# Designing a minibinder for RNA 2',3'-cyclic phosphodiesterase

The target is a bacterial RNA 2',3'-cyclic phosphodiesterase.

Target sequence: MRMANVRTFIAVNLGSSLHEKLAEVLEKFASSKASVKWVTPENAHLTLKFLGNVEESRLPDVSAACKRAVQGSKPVDIEVRAVGCFPTMKRPRVVWLGIQKGADELKELQHKVEAELERVGFPREDREFKAHLTIGRVKGQQGLSRLCQLIEAERGIFIGPMCVEKISIMKSQLRPAGPIYTELEAIPLE

Starting binder sequence: MTEEEREEKIRRIAREMYELYKEAGGDLELLKEYIYYSYRMNPDVDVSNEEIRRAYKLFLEMIK

A model of the two together, with the target as the first chain:
């Protein structure tokens, strides 16, 4: 029997109160006709840890690790603000929204999640955590100059406030029409 | 997945890395950033870290 793998990541999902504003911003950036796969507001999230393919039998360990990680962590008020690109504005692969208020608290939470997951066999990342929400992934070079102009014009954009009250263990399923994200478990802070 | 299927997957990924290399203007440091965001930090692709490493090694042979 083939072992089941679940493509798993730990995330904070974008609050539904911010979906309409994000949709407006995405429509503006999509007007560039850039070769970018845009993320729907419903799929937008702040990733705390990518786990990749996880054997189904290990998911209880992931759950337990995440529950330990949130012990003592209070809900975090954040502001979703700023837009930019990774690795650079001139050479983008990812279009992101930033976190201003609450970024330090999210960094502390991320460190705890990463530490607990390491104890159950998921290695740390070498790079420093940068709190952000991916809203687009570049697929080609068409339209990027125009997209960059639009992003520069909106550089300080304010999407809105939200409260981070939980972290989510997410499953990603690849489909021809795009990924499907499913929340396997919600783990409240506090 | 058979090992032959995995080898073909790795060859395909290496060819994708070559296309990214061209998009990076032949800049290997920028390519590493492109690979990180396109594969390592991308929940929408089915590629393991080991497959990335093997593909990058193969890609390096392609540009010799």
């Amino acid at each position: 029997m083939r072992m089941a793998n679940v493509r798993t990541f730990i995330a904070v999902n974008l609050g539904s109160s911010l979906h309409e504003k994000l949709a407006e911003v995405l429509e503006k950036f999509a007007s560039s006709k850039a070769s970018v796969k845009w993320v729907t507001p419903e799929n937008a999230h702040l990733t705390l840890k990518f786990l990749g393919n996880v054997e189904e039998s290990r998911l209880p360990d992931v759950s337990a690790a995440c529950k330990r990680a949130v012990q003592g962590s209070k809900p975090v008020d954040i502001e979703v603000r700023a837009v930019g690109c990774f690795p650079t504005m001139k050479r983008p692969r990812v279009v992101w929204l930033g976190i201003q208020k609450g970024a330090d608290e999210l960094k502390e939470l991320q460190h705890k999640v990463e530490a607990e997951l390491e104890r159950v066999g998921f290695p740390r990342e070498d790079r420093e955590f940068k709190a952000h929400l991916t809203i687009g992934r570049v697929k080609g070079q068409q339209g990027l100059s125009r997209l960059c102009q639009l992003i520069e014009a909106e550089r300080g954009i304010f999407i809105g406030p939200m409260c981070v009250e939980k972290i989510s263990i997410m499953k990603s399923q690849l489909r021809p029409a795009g990924p499907i994200y499913t929340e396997l478990e919600a783990i409240p802070l506090e | 997945m058979t090992e032959e299927e995995r080898e073909e997957k790795i060859r395909r990924i290496a060819r994708e890395m070559y296309e990214l290399y061209k998009e990076a203007g032949g800049d290997l440091e920028l390519l590493k950033e492109y690979i990180y965001y396109s594969y390592r930090m991308n929940p929408d692709v089915d590629v393991s870290n080991e497959e990335i490493r093997r593909a990058y090694k193969l890609f390096l042979e392609m540009i010799k």

Nothing here is measured in a lab: every structure and every effect is a computed prediction.

## Helix 2 and the loop that follows

Do the binder replacements Y34M and M41E damage binding compared with the parent, here the starting design? They don't; predicted binding improves. Both sit in helix 2. M34 lies against the target's P87, R91 and R93, as the tyrosine did. E41 keeps methionine's backbone hydrogen bond with the target's R137, and adds a salt bridge to it and a hydrogen bond to H132. Pairing an acid with that arginine plausibly helps, though neither replacement is tested alone. Both carry forward into the new parent.

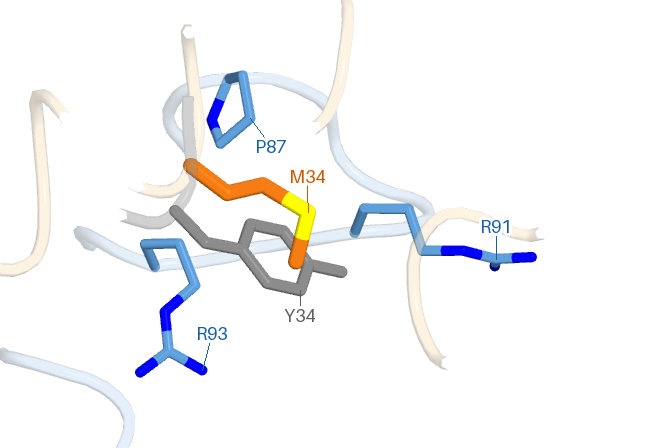
Y34M beside the target's P87, R91 and R93, with the old side chain gray, the new one orange and target residues blue. Here and below, any dashes link polar atoms that lie close in one sampled model; the text goes by what most predictions agree on, which may be fewer bonds.

Judge the Y36R variant: does binding drop? Yes, it is predicted to drop. In helix 2, Y36 rests on the target's E125 and R127. Arginine forms salt bridges with E125 and D126 but brings its positive charge close to R127. The binder's E41 and Y37 also lose their bonds with the target's R137. Repulsion and these losses may outweigh the new ion pairs, and the parent stays.

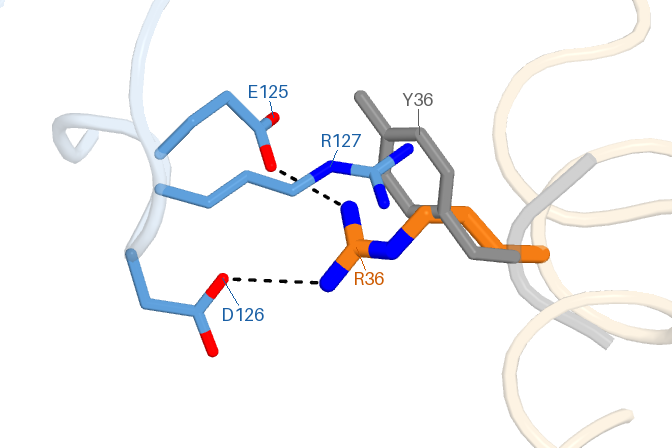
Y36R with the target's E125, D126 and R127.

Does the P43Q variant lose or gain affinity relative to the parent? It gains predicted affinity. In the loop after helix 2, P43 makes backbone hydrogen bonds with the target's R7 and S172 and touches F50. Glutamine gives up the S172 bond, keeps the other two contacts, reaches F9, and hydrogen-bonds to H45 and T47. Its longer side chain and amide tip seem to suit a site that mixes aromatic and polar groups. P43Q joins the parent.

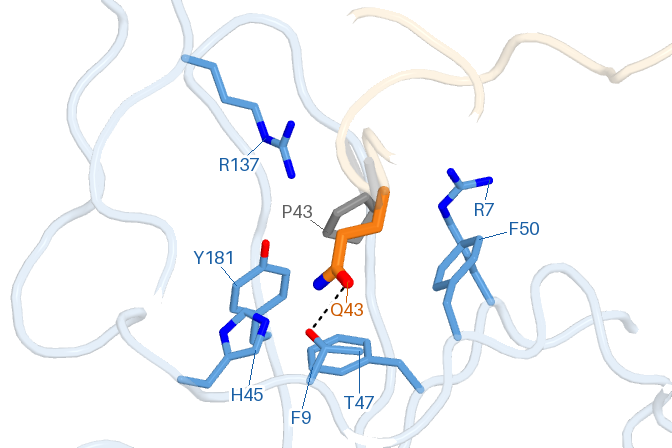
P43Q among the target's R7, F9, H45, T47, F50, R137 and Y181.

Should we worry that E33I and E41L might wreck binding? Yes, binding is predicted to worsen greatly. Each removes an acid from helix 2. I33 still touches the target's P87 but cannot keep glutamate's salt bridge with R127, while L41 only grazes R137, where E41 forms another. Losing two ion pairs probably explains the fall, although their shares cannot be separated. Both glutamates stay.

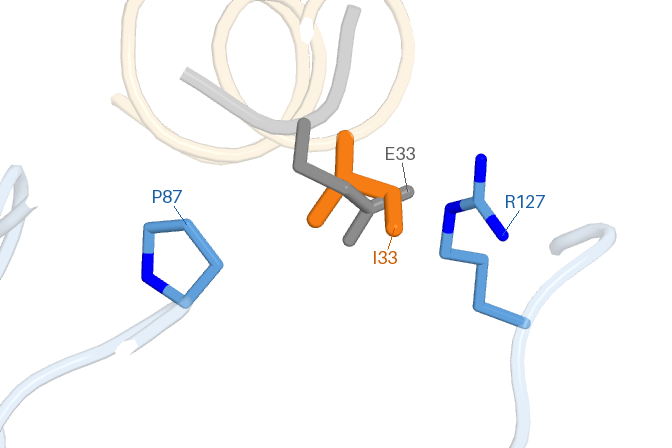
E33I next to the target's P87 and R127.

Are R40W and N42Y likely to be harmful to binding? Yes, the prediction is that they are very harmful. R40, in helix 2, forms salt bridges with the target's E125 and D126, whereas tryptophan finds no lasting partner. In the loop, Y42 still lies against the target's R137 but trades asparagine's hydrogen bond to it for one to H132. The binder's D44 also loses its hydrogen bond to the target's Y181. Bulky rings appear to be poor substitutes for these polar links, though either replacement could dominate. Neither is kept.

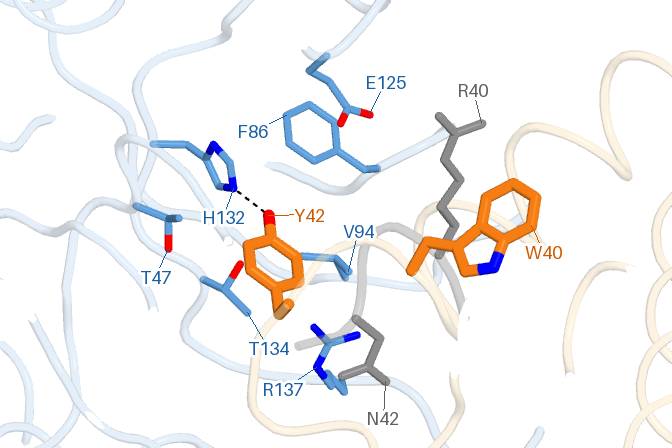
N42Y and R40W with the target's T47, F86, V94, E125, H132, T134 and R137.

Is the S38Y variant a stronger binder? No, it is predicted to be much weaker. The small serine in helix 2 hydrogen-bonds to the target's R93, and tyrosine merely leans on that residue. New bonds appear, from the binder's E23 to R93 and from its E41 to the target's H132 and T134, but they do not rescue the variant. The ring may be too large for this spot, and S38 stays.

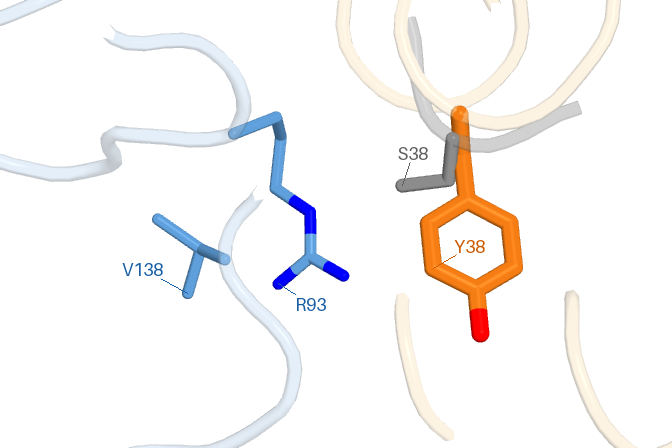
S38Y near the target's R93 and V138.

## Across both helices and the loop

Assess whether E23D and L30E together damage binding. They do; predicted binding suffers. In helix 1, D23 preserves glutamate's contacts with the target's R91 and Q141. In helix 2, L30 touches the target's P87 and R91, while E30 gains a salt bridge with R91 but leaves P87, as does the binder's M34. Nonpolar cover over that proline may be worth more than the ion pair, but an effect of D23 cannot be excluded. The parent is unchanged.

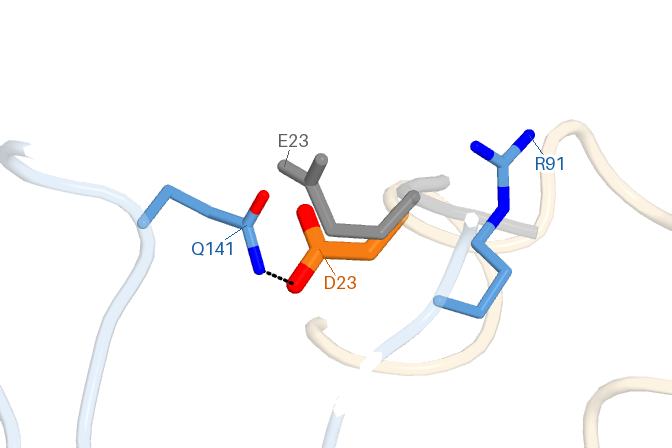
E23D with the target's R91 and Q141.

Judge the variant combining Y36R with N42D: does binding drop? Yes, it drops in the prediction. R36 again sits near the like charge of the target's R127, this time without salt bridges. D42 touches the target's F50, abandoning asparagine's hydrogen bond and packing with R137. Its binder neighbors rearrange too: E41 loses its salt bridge to R137, and Q43 gains a hydrogen bond there while losing its backbone bond with the target's R7. Since Y36R is unfavorable alone, the cost of N42D is unclear. Both are dropped.

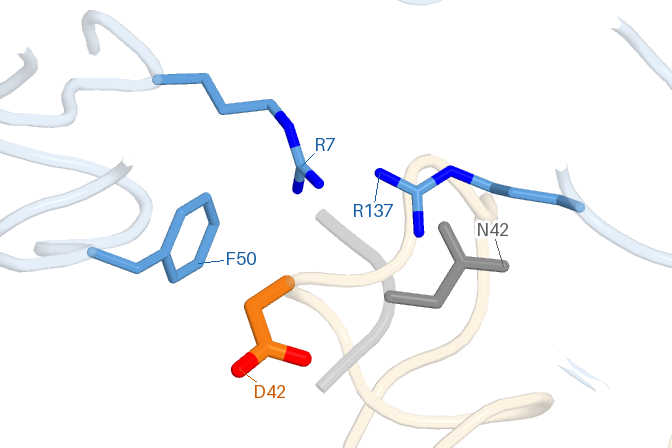
N42D with the target's R7, F50 and R137.

Does a variant with Y37H and V45N lose or gain affinity? It loses a great deal of predicted affinity. In helix 2, Y37 nestles against the target's F86, P87, R93 and V94 and shares a backbone hydrogen bond with R137. Histidine retains only F86, P87 and V94. In the loop, N45 brushes the target's R7 and L174, without valine's backbone bond to R7. The binder's E41 also loses its salt bridge with R137. Either replacement could be responsible, and neither carries forward.

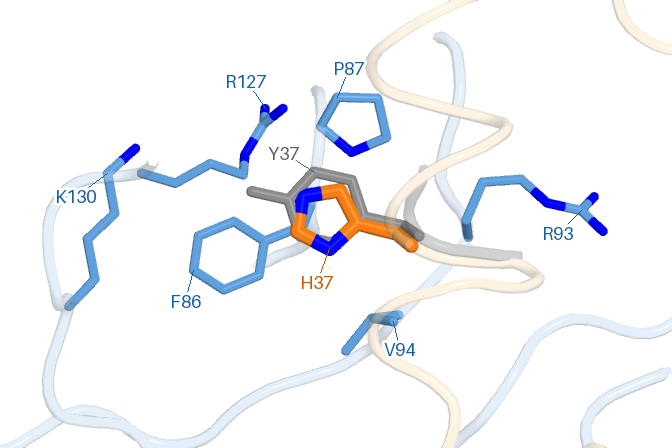
Y37H among the target's F86, P87, R93, V94, R127 and K130.

Is there reason to fear that E23V will spoil binding? No, it is expected to enhance it. At this helix 1 position, valine keeps the backbone hydrogen bond with the target's R91 and still rests on Q141, losing only glutamate's hydrogen bond to Q141. The contacts do not explain the gain, though they suggest that a charge is unnecessary here. E23V enters the parent.

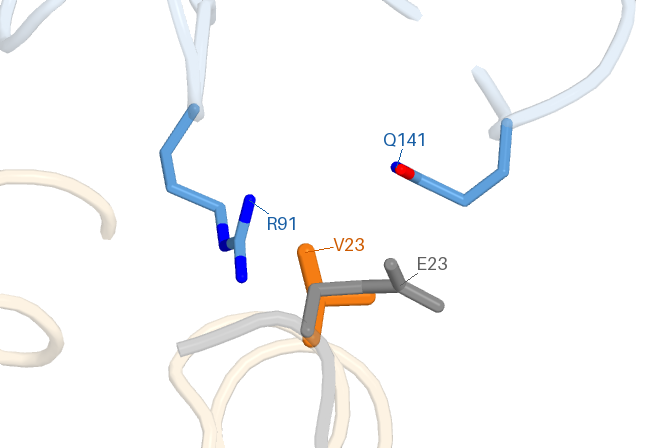
E23V beside the target's R91 and Q141.

## The patch around the target's F86

Is Y37H on its own likely to be harmful? Yes, it is predicted to be severely harmful. Histidine keeps the target's F86 and picks up H132, but gives up P87, V94 and the backbone bond with R137. Helix 1 is affected as well: the binder's L20 leaves the target's R93, and V23 loses its backbone bond with R91 and its contact with Q141. A smaller, more polar ring seems to fit this largely hydrophobic patch poorly, and needs no help from V45N to do damage. The parent stands.

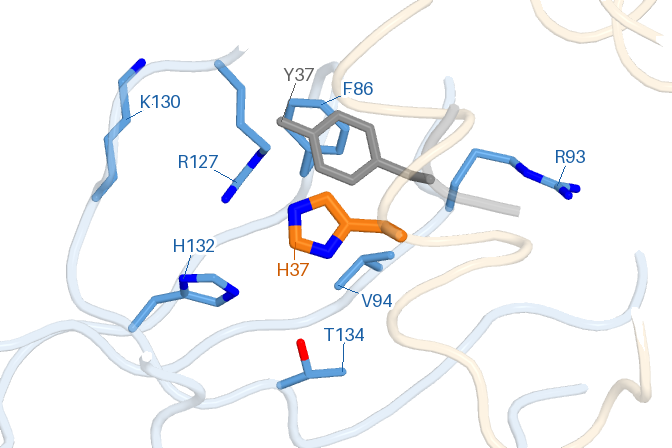
Y37H with the target's F86, R93, V94, R127, K130, H132 and T134.

Is the Y37M variant a stronger binder? No, it is computed to be far weaker. Methionine keeps the target's F86 and V94 and the backbone bond with R137, but exchanges P87 for H132. The binder's L20 and V23 suffer the same losses as with Y37H alone. Hydrophobicity therefore seems insufficient, perhaps because a flexible chain cannot seat the helix as a broad ring does. Methionine is not adopted.

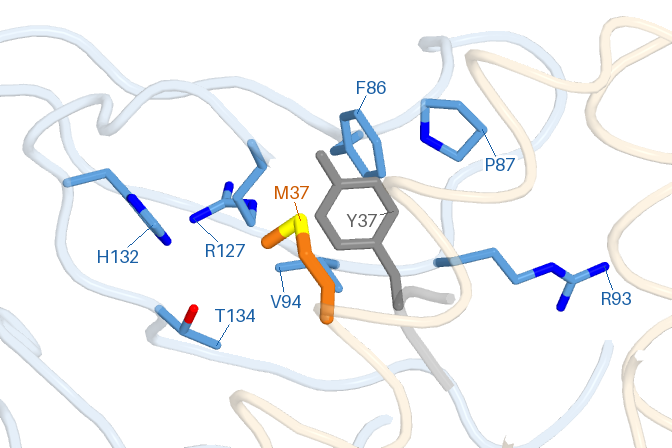
Y37M with the target's F86, P87, R93, V94, R127, H132 and T134.

Does Y37F damage binding? It does; predicted binding suffers, though less than with histidine or methionine. Phenylalanine preserves the packing against the target's F86, P87 and V94. However, the backbone bond with R137 disappears, as does the salt bridge from the binder's E41 to that arginine. The series suggests that the six-membered ring does much of the work and that tyrosine's hydroxyl adds something more. Y37 stays.

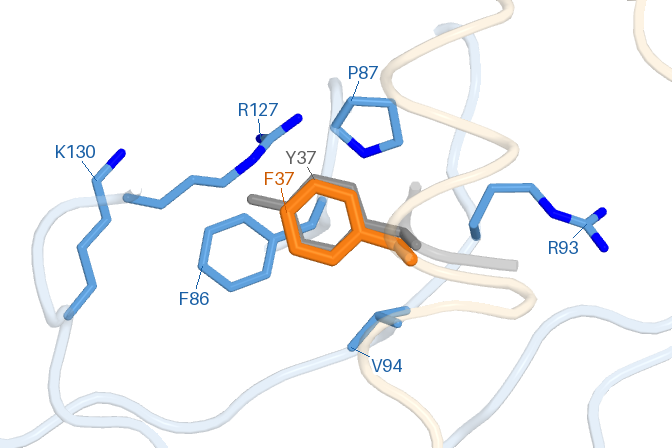
Y37F with the target's F86, P87, R93, V94, R127 and K130.

## Beside the target's R137 and R93

Judge the variant with E41K and N42D: does binding drop? Yes, modelled binding drops. Lysine cannot keep glutamate's salt bridge with the target's R137, and it only skims that residue and H132. D42 replaces asparagine's hydrogen bond to R137 with salt bridges to both R137 and the target's K139. Moving the acid along by one position apparently fails to make up for a positive charge at 41, although the two effects are not isolated. The parent is retained.

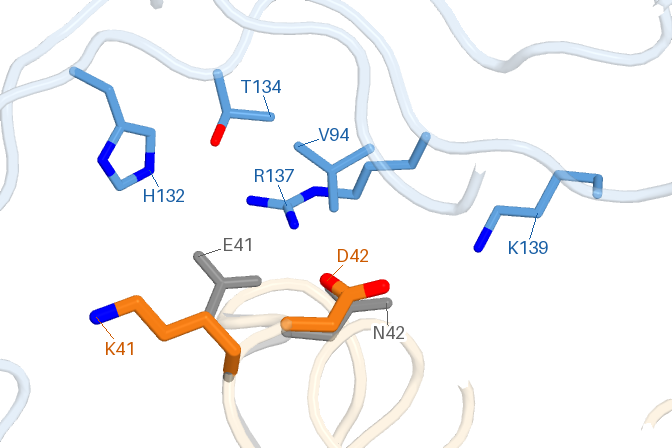
N42D and E41K with the target's V94, H132, T134, R137 and K139.

Does the L20I variant lose or gain affinity? It loses predicted affinity. Leucine and isoleucine both lie against the target's R93 from helix 1, so the contacts leave this result unexplained. Isoleucine branches closer to the backbone and may suit the helix less well. L20 stays.

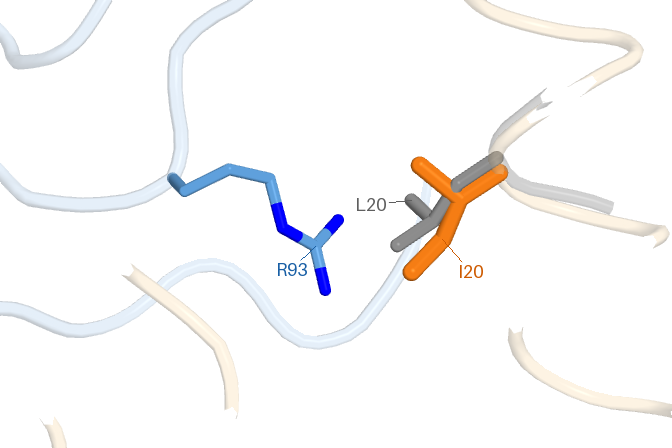
L20I against the target's R93.

## What this target wants from a binder

The best design carries E23V, Y34M, M41E and P43Q. Its predicted binding is far better than the start's, and its interface is modelled with confidence.

Final binder sequence: MTEEEREEKIRRIAREMYELYKVAGGDLELLKEMIYYSYRENQDVDVSNEEIRRAYKLFLEMIK

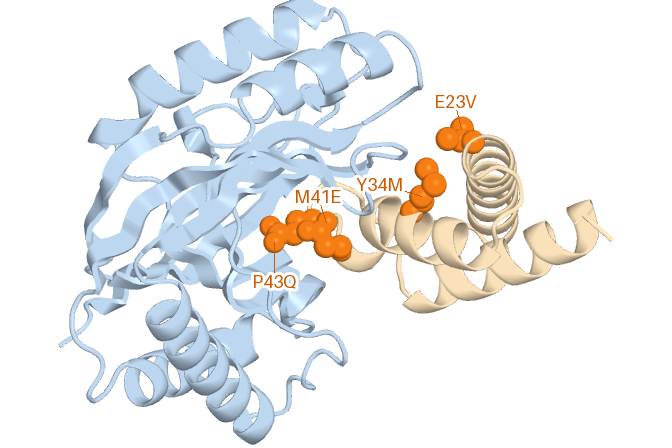
The whole final complex, with the target pale blue, the binder pale orange and the side chains that differ from the start as orange spheres.

The predictions favor tyrosine at binder position 37, against the target's F86, P87 and V94, and glutamine at 43, bonding to the target's H45 and T47. Around them, they favor leucine at 20, valine at 23, tyrosine at 36 and a small, hydrogen-bonding serine at 38.

Evidence from paired replacements is less specific. It supports nonpolar L30 and M34 near the target's P87 and R91, and complementary charges: the binder's E33 with R127, R40 with E125, and E41 with R137. In the binder's loop, N42 and D44 also engage the target's R137, while V45 and D46 hold R7, although D44 and D46 are never varied.

The predictions argue against replacing the binder's Y37, putting a bulky ring at 38, placing arginine at 36 beside the target's R127, or stripping charges from helix 2. A new salt bridge is no guarantee of improvement, since several variants gain one while losing existing contacts and are predicted to bind worse.